Our target is a DUF6894 domain-containing protein from Alphaproteobacteria.

Target sequence: MDRFYFDINDGERLTRDEVGNLCQSRKAMRDAAIKVLPDIARDELPDGDRRDFTVKVRDEGGHYLFQATLSLAAEWLDHQDE

Starting minibinder: SEELERRIKLQKLAAKIQGYANGFPDELIEEFMKELNERAEKLVEEMEKNGASPEEIFEAFLDERDEVFEKYLKKKKELEEEEEEEEEENN

Modelled complex:
Amino acid sequence: MDRFYFDINDGERLTRDEVGNLCQSRKAMRDAAIKVLPDIARDELPDGDRRDFTVKVRDEGGHYLFQATLSLAAEWLDHQDE
Amino acid sequence: SEELERRIKLQKLAAKIQGYANGFPDELIEEFMKELNERAEKLVEEMEKNGASPEEIFEAFLDERDEVFEKYLKKKKELEEEEEEEEEENN
Repeated sequence: MDRFYFDINDGERLTRDEVGNLCQSRKAMRDAAIKVLPDIARDELPDGDRRDFTVKVRDEGGHYLFQATLSLAAEWLDHQDE
Repeated sequence: SEELERRIKLQKLAAKIQGYANGFPDELIEEFMKELNERAEKLVEEMEKNGASPEEIFEAFLDERDEVFEKYLKKKKELEEEEEEEEEENN
């Protein structure tokens, strides 16, 4: 098992993971990073019409290995609220 | 403090990631997070009442988080062993 660090960017602030997590495989690490994105979005939405939520995964050497992004783009189609 | 709350929120999210990374099924994740949230609320309330600094509270939260994670990791392993035994008995 290797230790991976999951840095989170909510579009306003990058928060670096200083603790890290032991993962059984690279696939487990990838799946966990993707699976948490809805939780981040649930906490931040509906604030903002353009939001990017990113999880970046790095190893103990500081090399980024994987990144996943969930994006929102919302707009009024009738343009009355712009 | 708002900074302590933000740090704890991040580490709760990190704990959830750790559960997923270790193969926790969704129902176990929900139980794990519920217990972690309950323990965190009690920990923060008690330590603030006793005059602990935000850093002391955060360090204690990390210890509590690790304890709760280990409890649920053990629970996951026990559930897997029960499933294996049932499959062997039925086969």

Every structure and binding outcome here was computed, and none has been checked by experiment.

## Variant 1: I17L

We began in the binder's first helix with I17L, where isoleucine rested against target F6 and V36. Predicted binding was essentially unchanged. Leucine reached the same two residues, so this hydrophobic patch seemed to accept either shape. The starting design remained our baseline.

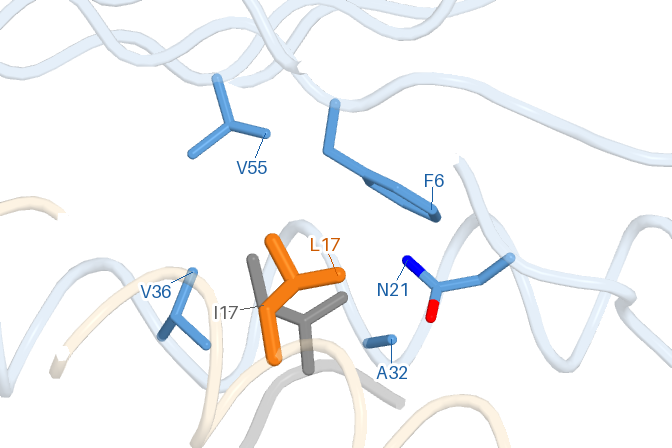
I17L near target F6 and V36, with the old side chain gray, the new one orange and target residues blue. Dashes in these pictures mark polar contacts in a single prediction; the discussion ignores those that don't recur across predictions.

## Variant 2: D26E

D26E lengthened an acid in binder helix 2 that formed a salt bridge with target K35. The score could hardly separate it from the baseline. Glutamate kept the bridge, suggesting that either length would serve, and D26 stayed.

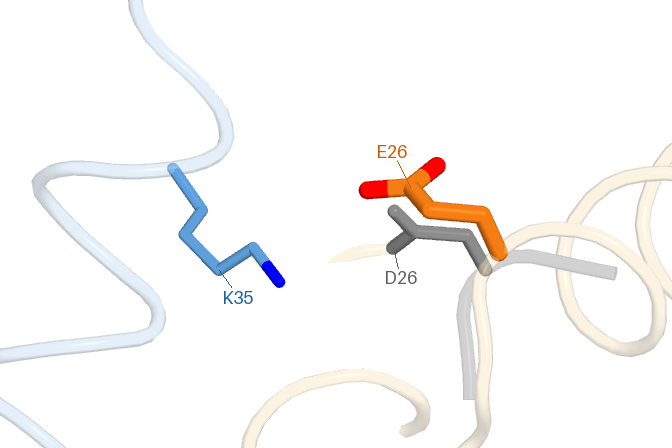
D26E beside target K35.

## Variant 3: Y20L/D26E

Y20L/D26E again altered the partner of target K35, and also replaced a tyrosine lying against target A32 and K35. By the model, it was about as likely to bind. Leucine covered both residues, while glutamate found no lasting partner. Apparently neither the ring nor the bridge was essential here, but neither substitution was kept.

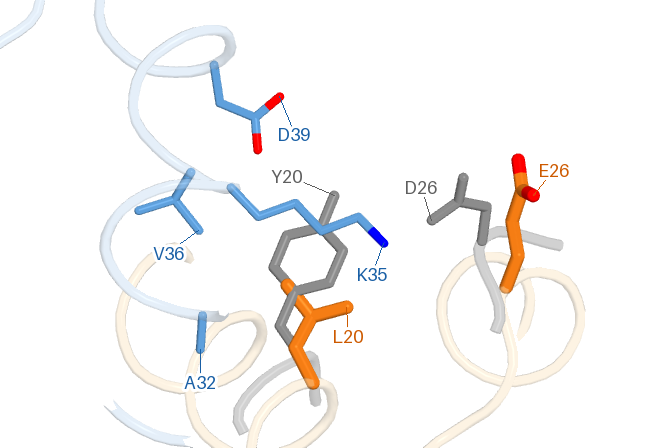
Y20L/D26E with target A32, K35, V36 and D39.

## Variant 4: K16E

K16E reversed the charge of a lysine paired with target D39. Predicted binding held steady, and the baseline stood. Glutamate put like charges together, but it lay against target V36 and D39, and binder Y20 gained a hydrogen bond to D39, perhaps offsetting the lost bridge.

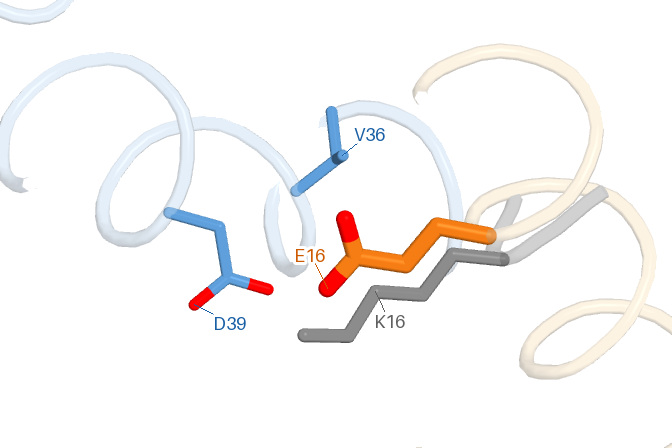
K16E with target V36 and D39.

## Variant 5: L10Y

L10Y replaced a helix 1 leucine that touched target T15. This variant was superior by the score and became the baseline. Tyrosine kept that contact, reached target I8 and hydrogen-bonded to target D10. A ring tipped with a hydroxyl plausibly suited this meeting of nonpolar and acidic surfaces.

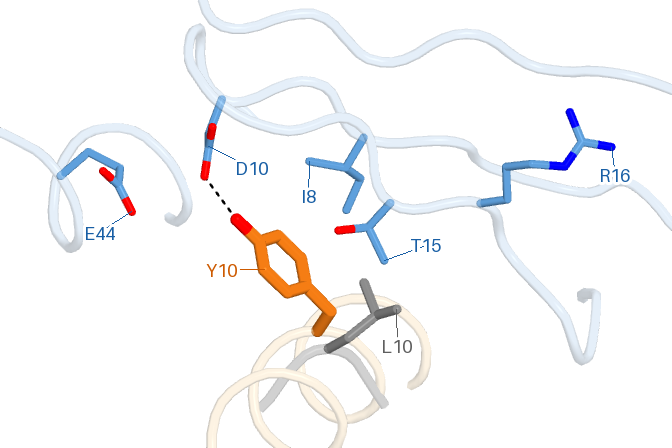
L10Y among target I8, D10 and T15.

## Variant 6: L13F/E67K

In L13F/E67K, the original leucine sat against target I8 and I40, while the helix 3 glutamate had no stable target contact. Predicted binding was stronger, and both substitutions joined the baseline.

Phenylalanine extended its reach to target V36, D39 and D43, and binder K9 gained a salt bridge to D43. Binder K67 found no regular partner. It is tempting to credit the broader ring, but the charge change came with it, and we cannot separate them here.

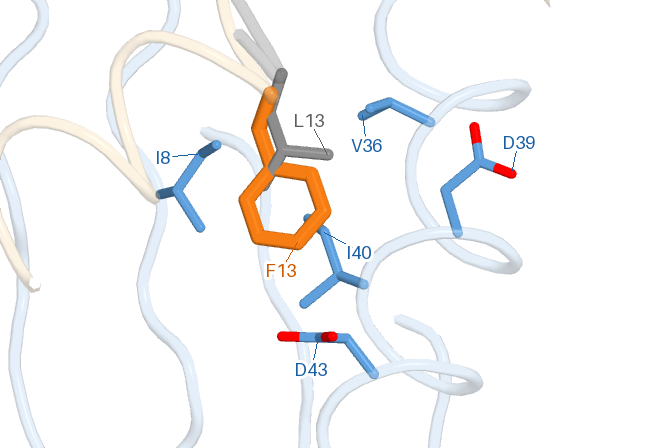
L13F with target I8, V36, D39, I40 and D43.

## Variant 7: Y10L

Y10L took back the tyrosine that touched target I8 and T15 and bonded to D10. By the model, binding was about equally likely. Leucine contacted target I8, T15 and D17, while binder Q11 picked up target D17 and V19. The tyrosine's advantage may therefore depend on the surrounding sequence. The baseline kept Y10.

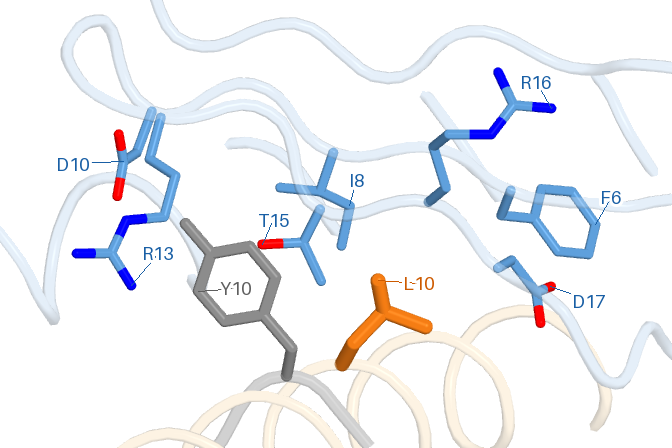
Y10L near target I8, D10, T15 and D17.

## Variant 8: N22Y

N22Y enlarged a binder asparagine that only grazed target L22. The score was about level, so the asparagine stayed. Tyrosine did settle against that leucine, but binder Y10 lost its bond to target D10 amid other shifts, and the gains and losses may have cancelled.

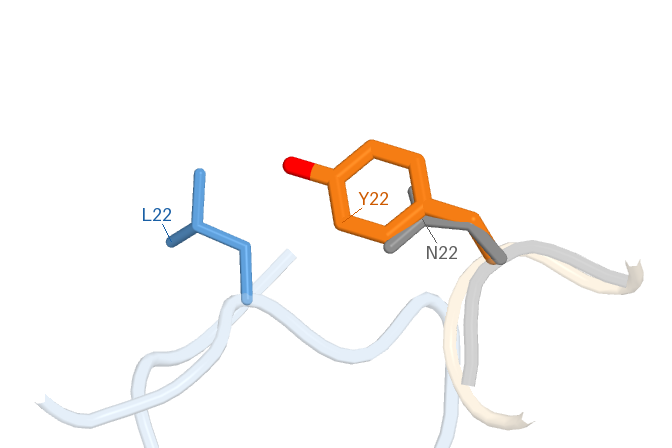
Binder N22Y beside target L22.

## Variant 9: Q18L/Y20H

Q18L/Y20H changed two helix 1 residues. The glutamine touched target N21 and bonded to it through its own backbone; the tyrosine lay along target A32, K35 and V36 and bonded to D39. Predicted binding weakened, and the pair was dropped.

Leucine still touched N21, without the hydrogen bond, and histidine reached only A32 and K35. Losses at either position could have been responsible.

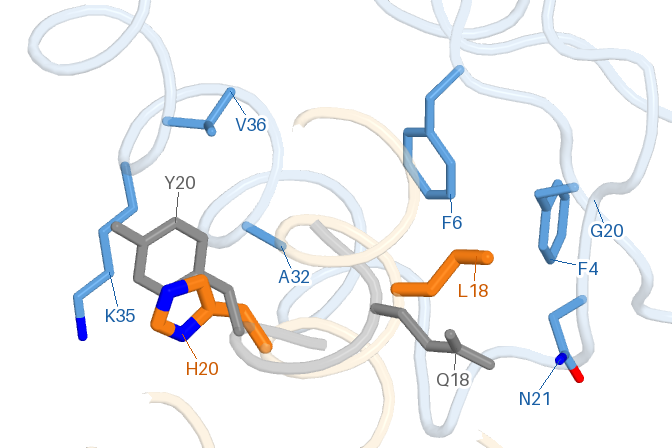
Q18L/Y20H with target N21, A32, K35 and V36.

## Variant 10: I17Q

I17Q put an amide where isoleucine met target F6 and V36. By the model, this variant was far less likely to bind, and it was discarded. Notice that glutamine kept both contacts and even added target A32. Since leucine had been tolerated, the likely problem was chemistry: burying a polar amide among hydrophobic groups costs it its hydrogen bonds to water.

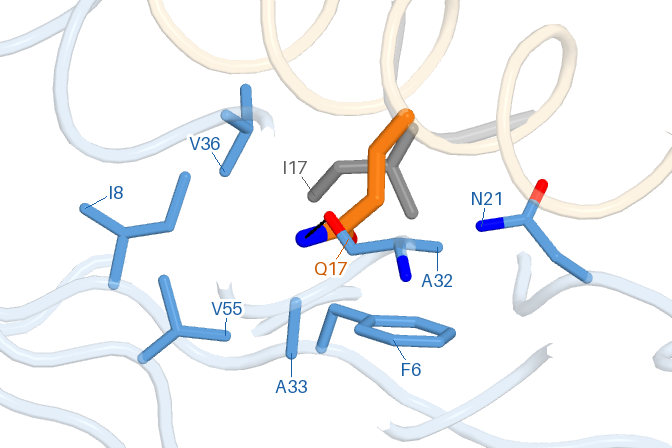
I17Q among target F6, A32, V36 and V55.

## Variant 11: R65F

Over in binder helix 3, R65F replaced an arginine leaning on target V19. Predicted binding hardly moved, and R65 remained. Phenylalanine leaned on the same valine, suggesting that the ring offered little beyond what arginine's hydrocarbon stem supplied.

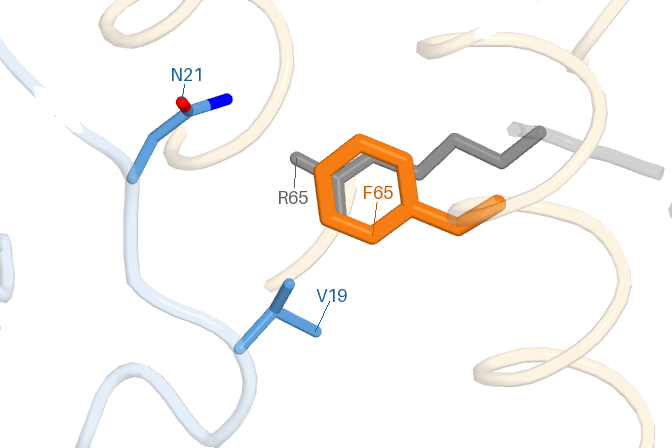
R65F near target V19 and N21.

## Variant 12: D66Q

Next door, D66Q replaced an aspartate with no persistent target contact. The variant was far superior by the score and became the baseline.

Glutamine lay against target V19 and hydrogen-bonded to N21. Being longer, neutral and able to donate hydrogen bonds, it probably engaged this loop as aspartate could not. Helix 1 contacts shifted too: some were lost, while binder R6, Y10 and Q11 gained polar links to target D10, E44 and the R16 backbone, respectively.

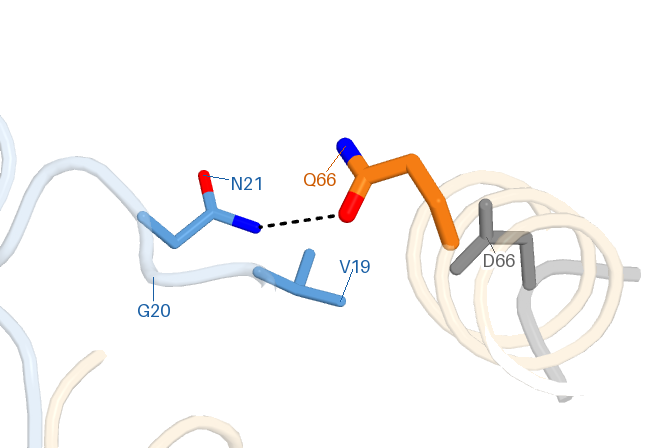
D66Q with target V19, G20 and N21.

## Variant 13: A21G/G23N

In A21G/G23N, the alanine nestled against target F6 and C23 and shared a backbone hydrogen bond with Q24, which the binder's loop glycine merely brushed. Predicted binding was much weaker, and neither substitution survived.

Binder G21 lost those contacts and only skimmed target N21 and A32, while binder N23 held nothing consistently. The missing methyl group was a plausible cause, though this pair alone could not establish that.

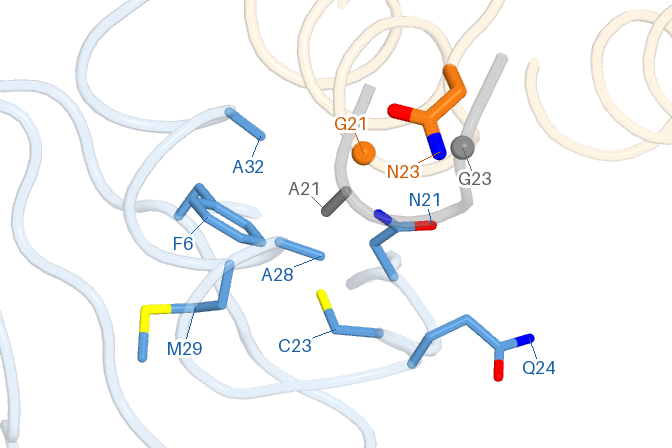
A21G/G23N with target F6, C23 and Q24.

## Variant 14: R6Q/R65M

R6Q/R65M removed two arginines. The first formed a salt bridge with target D10, bonded to T15 and lay against R13 despite their like charges; the second paired with target D17 and touched V19. The result was inferior by the score, so both arginines stayed.

Glutamine scarcely reached the target, methionine kept only V19, and binder E3 lost its bridge to target R13. The lost salt bridges probably mattered, although we cannot divide the cost between the substitutions.

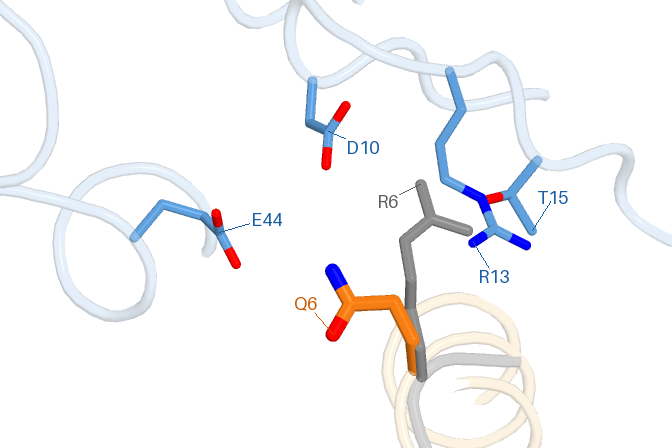
R6Q near target D10, R13, T15 and E44.

## Variant 15: K16E

K16E came up again on the updated baseline, where lysine touched target V36 and paired with D39. By the model, binding was neither more nor less likely. Glutamate kept the V36 contact while sitting near D39, another hint that this salt bridge contributed little. The lysine was retained.

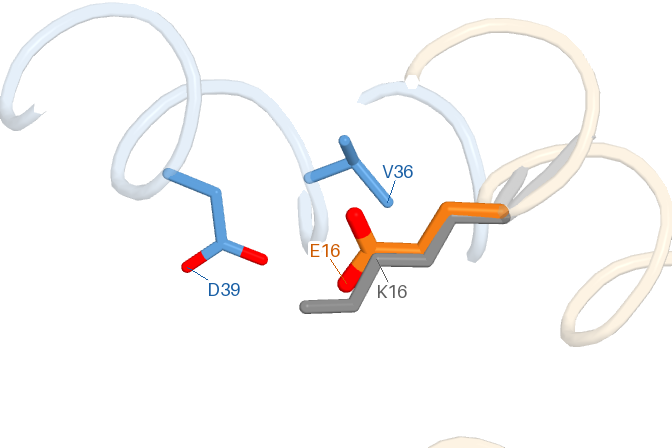
K16E alongside target V36 and D39.

## Variant 16: F13T/F69V

F13T/F69V replaced two rings, the first against target D39, I40 and D43, the second against target N21. Predicted binding was weaker, and the baseline held.

Threonine touched target I8 and I40, valine hardly reached N21, and binder K9, Q18 and A21 each lost a contact. The smaller side chains may have loosened the fit at either site, or both.

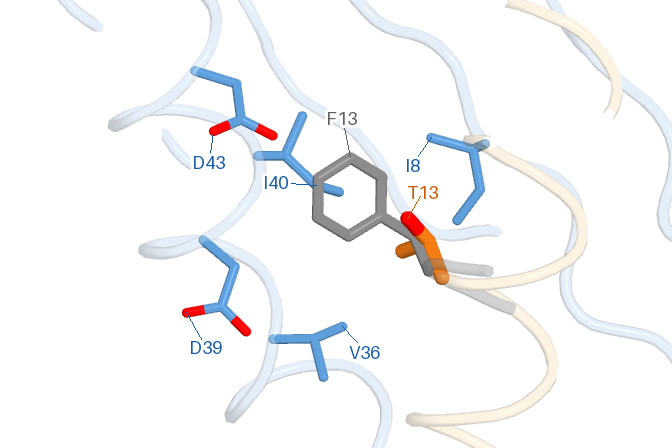
F13T with target I8, D39, I40 and D43.

## Variant 17: A21G

A21G, now alone, trimmed the alanine that met target F6, C23 and the Q24 backbone. It was far inferior by the score and was set aside. Glycine made only glancing contacts with target N21, A28 and A32, and the backbone bond vanished. So this substitution was damaging even without G23N. Alanine's methyl probably filled a small hollow and steadied the helix for that bond.

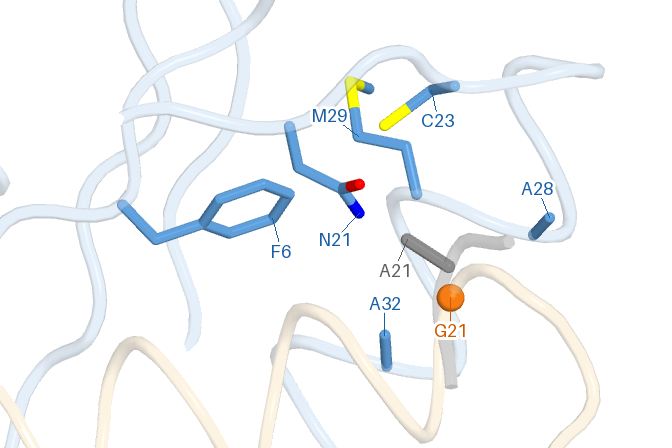
A21G near target F6, N21, C23, A28 and A32.

## Variant 18: F13L

F13L restored leucine where phenylalanine lay against target D39, I40 and D43. Predicted binding was comparable, and F13 stayed. Leucine only brushed those residues, along with target I8 and V36, so the contacts did not explain the tie. It also cautions us against crediting the ring alone for the L13F/E67K gain.

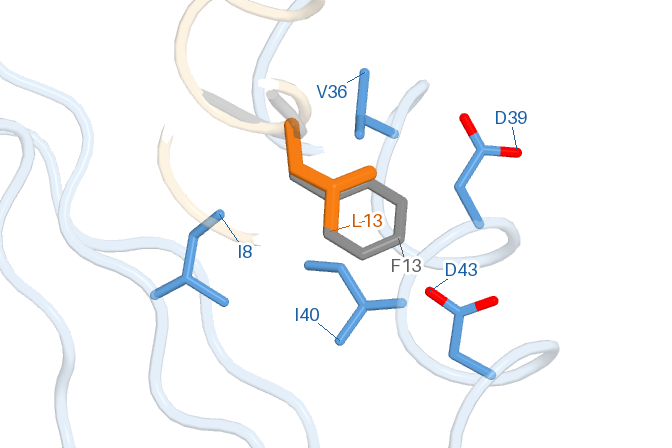
F13L among target I8, V36, D39, I40 and D43.

## What this target wants

The best design carried L10Y/L13F/D66Q/E67K. By the model, it was far more likely to bind than the start, with a confidently predicted interface.

Final sequence: SEELERRIKYQKFAAKIQGYANGFPDELIEEFMKELNERAEKLVEEMEKNGASPEEIFEAFLDERQKVFEKYLKKKKELEEEEEEEEEENN

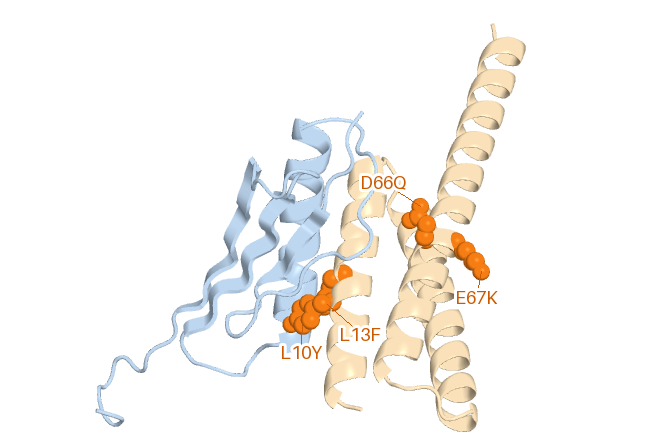
The final complex, with the target pale blue, the binder pale orange and the L10Y/L13F/D66Q/E67K side chains as orange spheres.

So what should we take away? The predictions favored a hydrophobic centre on binder helix 1: isoleucine or leucine at 17 against target F6 and V36, and alanine at 21 against target F6 and C23. On helix 3, they favored glutamine at 66, reaching target V19 and N21.

Around these, binder position 10 took tyrosine and position 13 phenylalanine, although leucine matched each in a later background. Arginines at 6 and 65 paired with target D10 and D17, though phenylalanine had served at 65 earlier. The salt bridges from binder positions 16 and 26 appeared dispensable.

Above all, the predictions argued against a polar amide at binder position 17 and glycine at 21. They also disfavored Q18L/Y20H, R6Q/R65M and F13T/F69V, paired substitutions that gave up hydrogen bonds, salt bridges or aromatic bulk around that centre.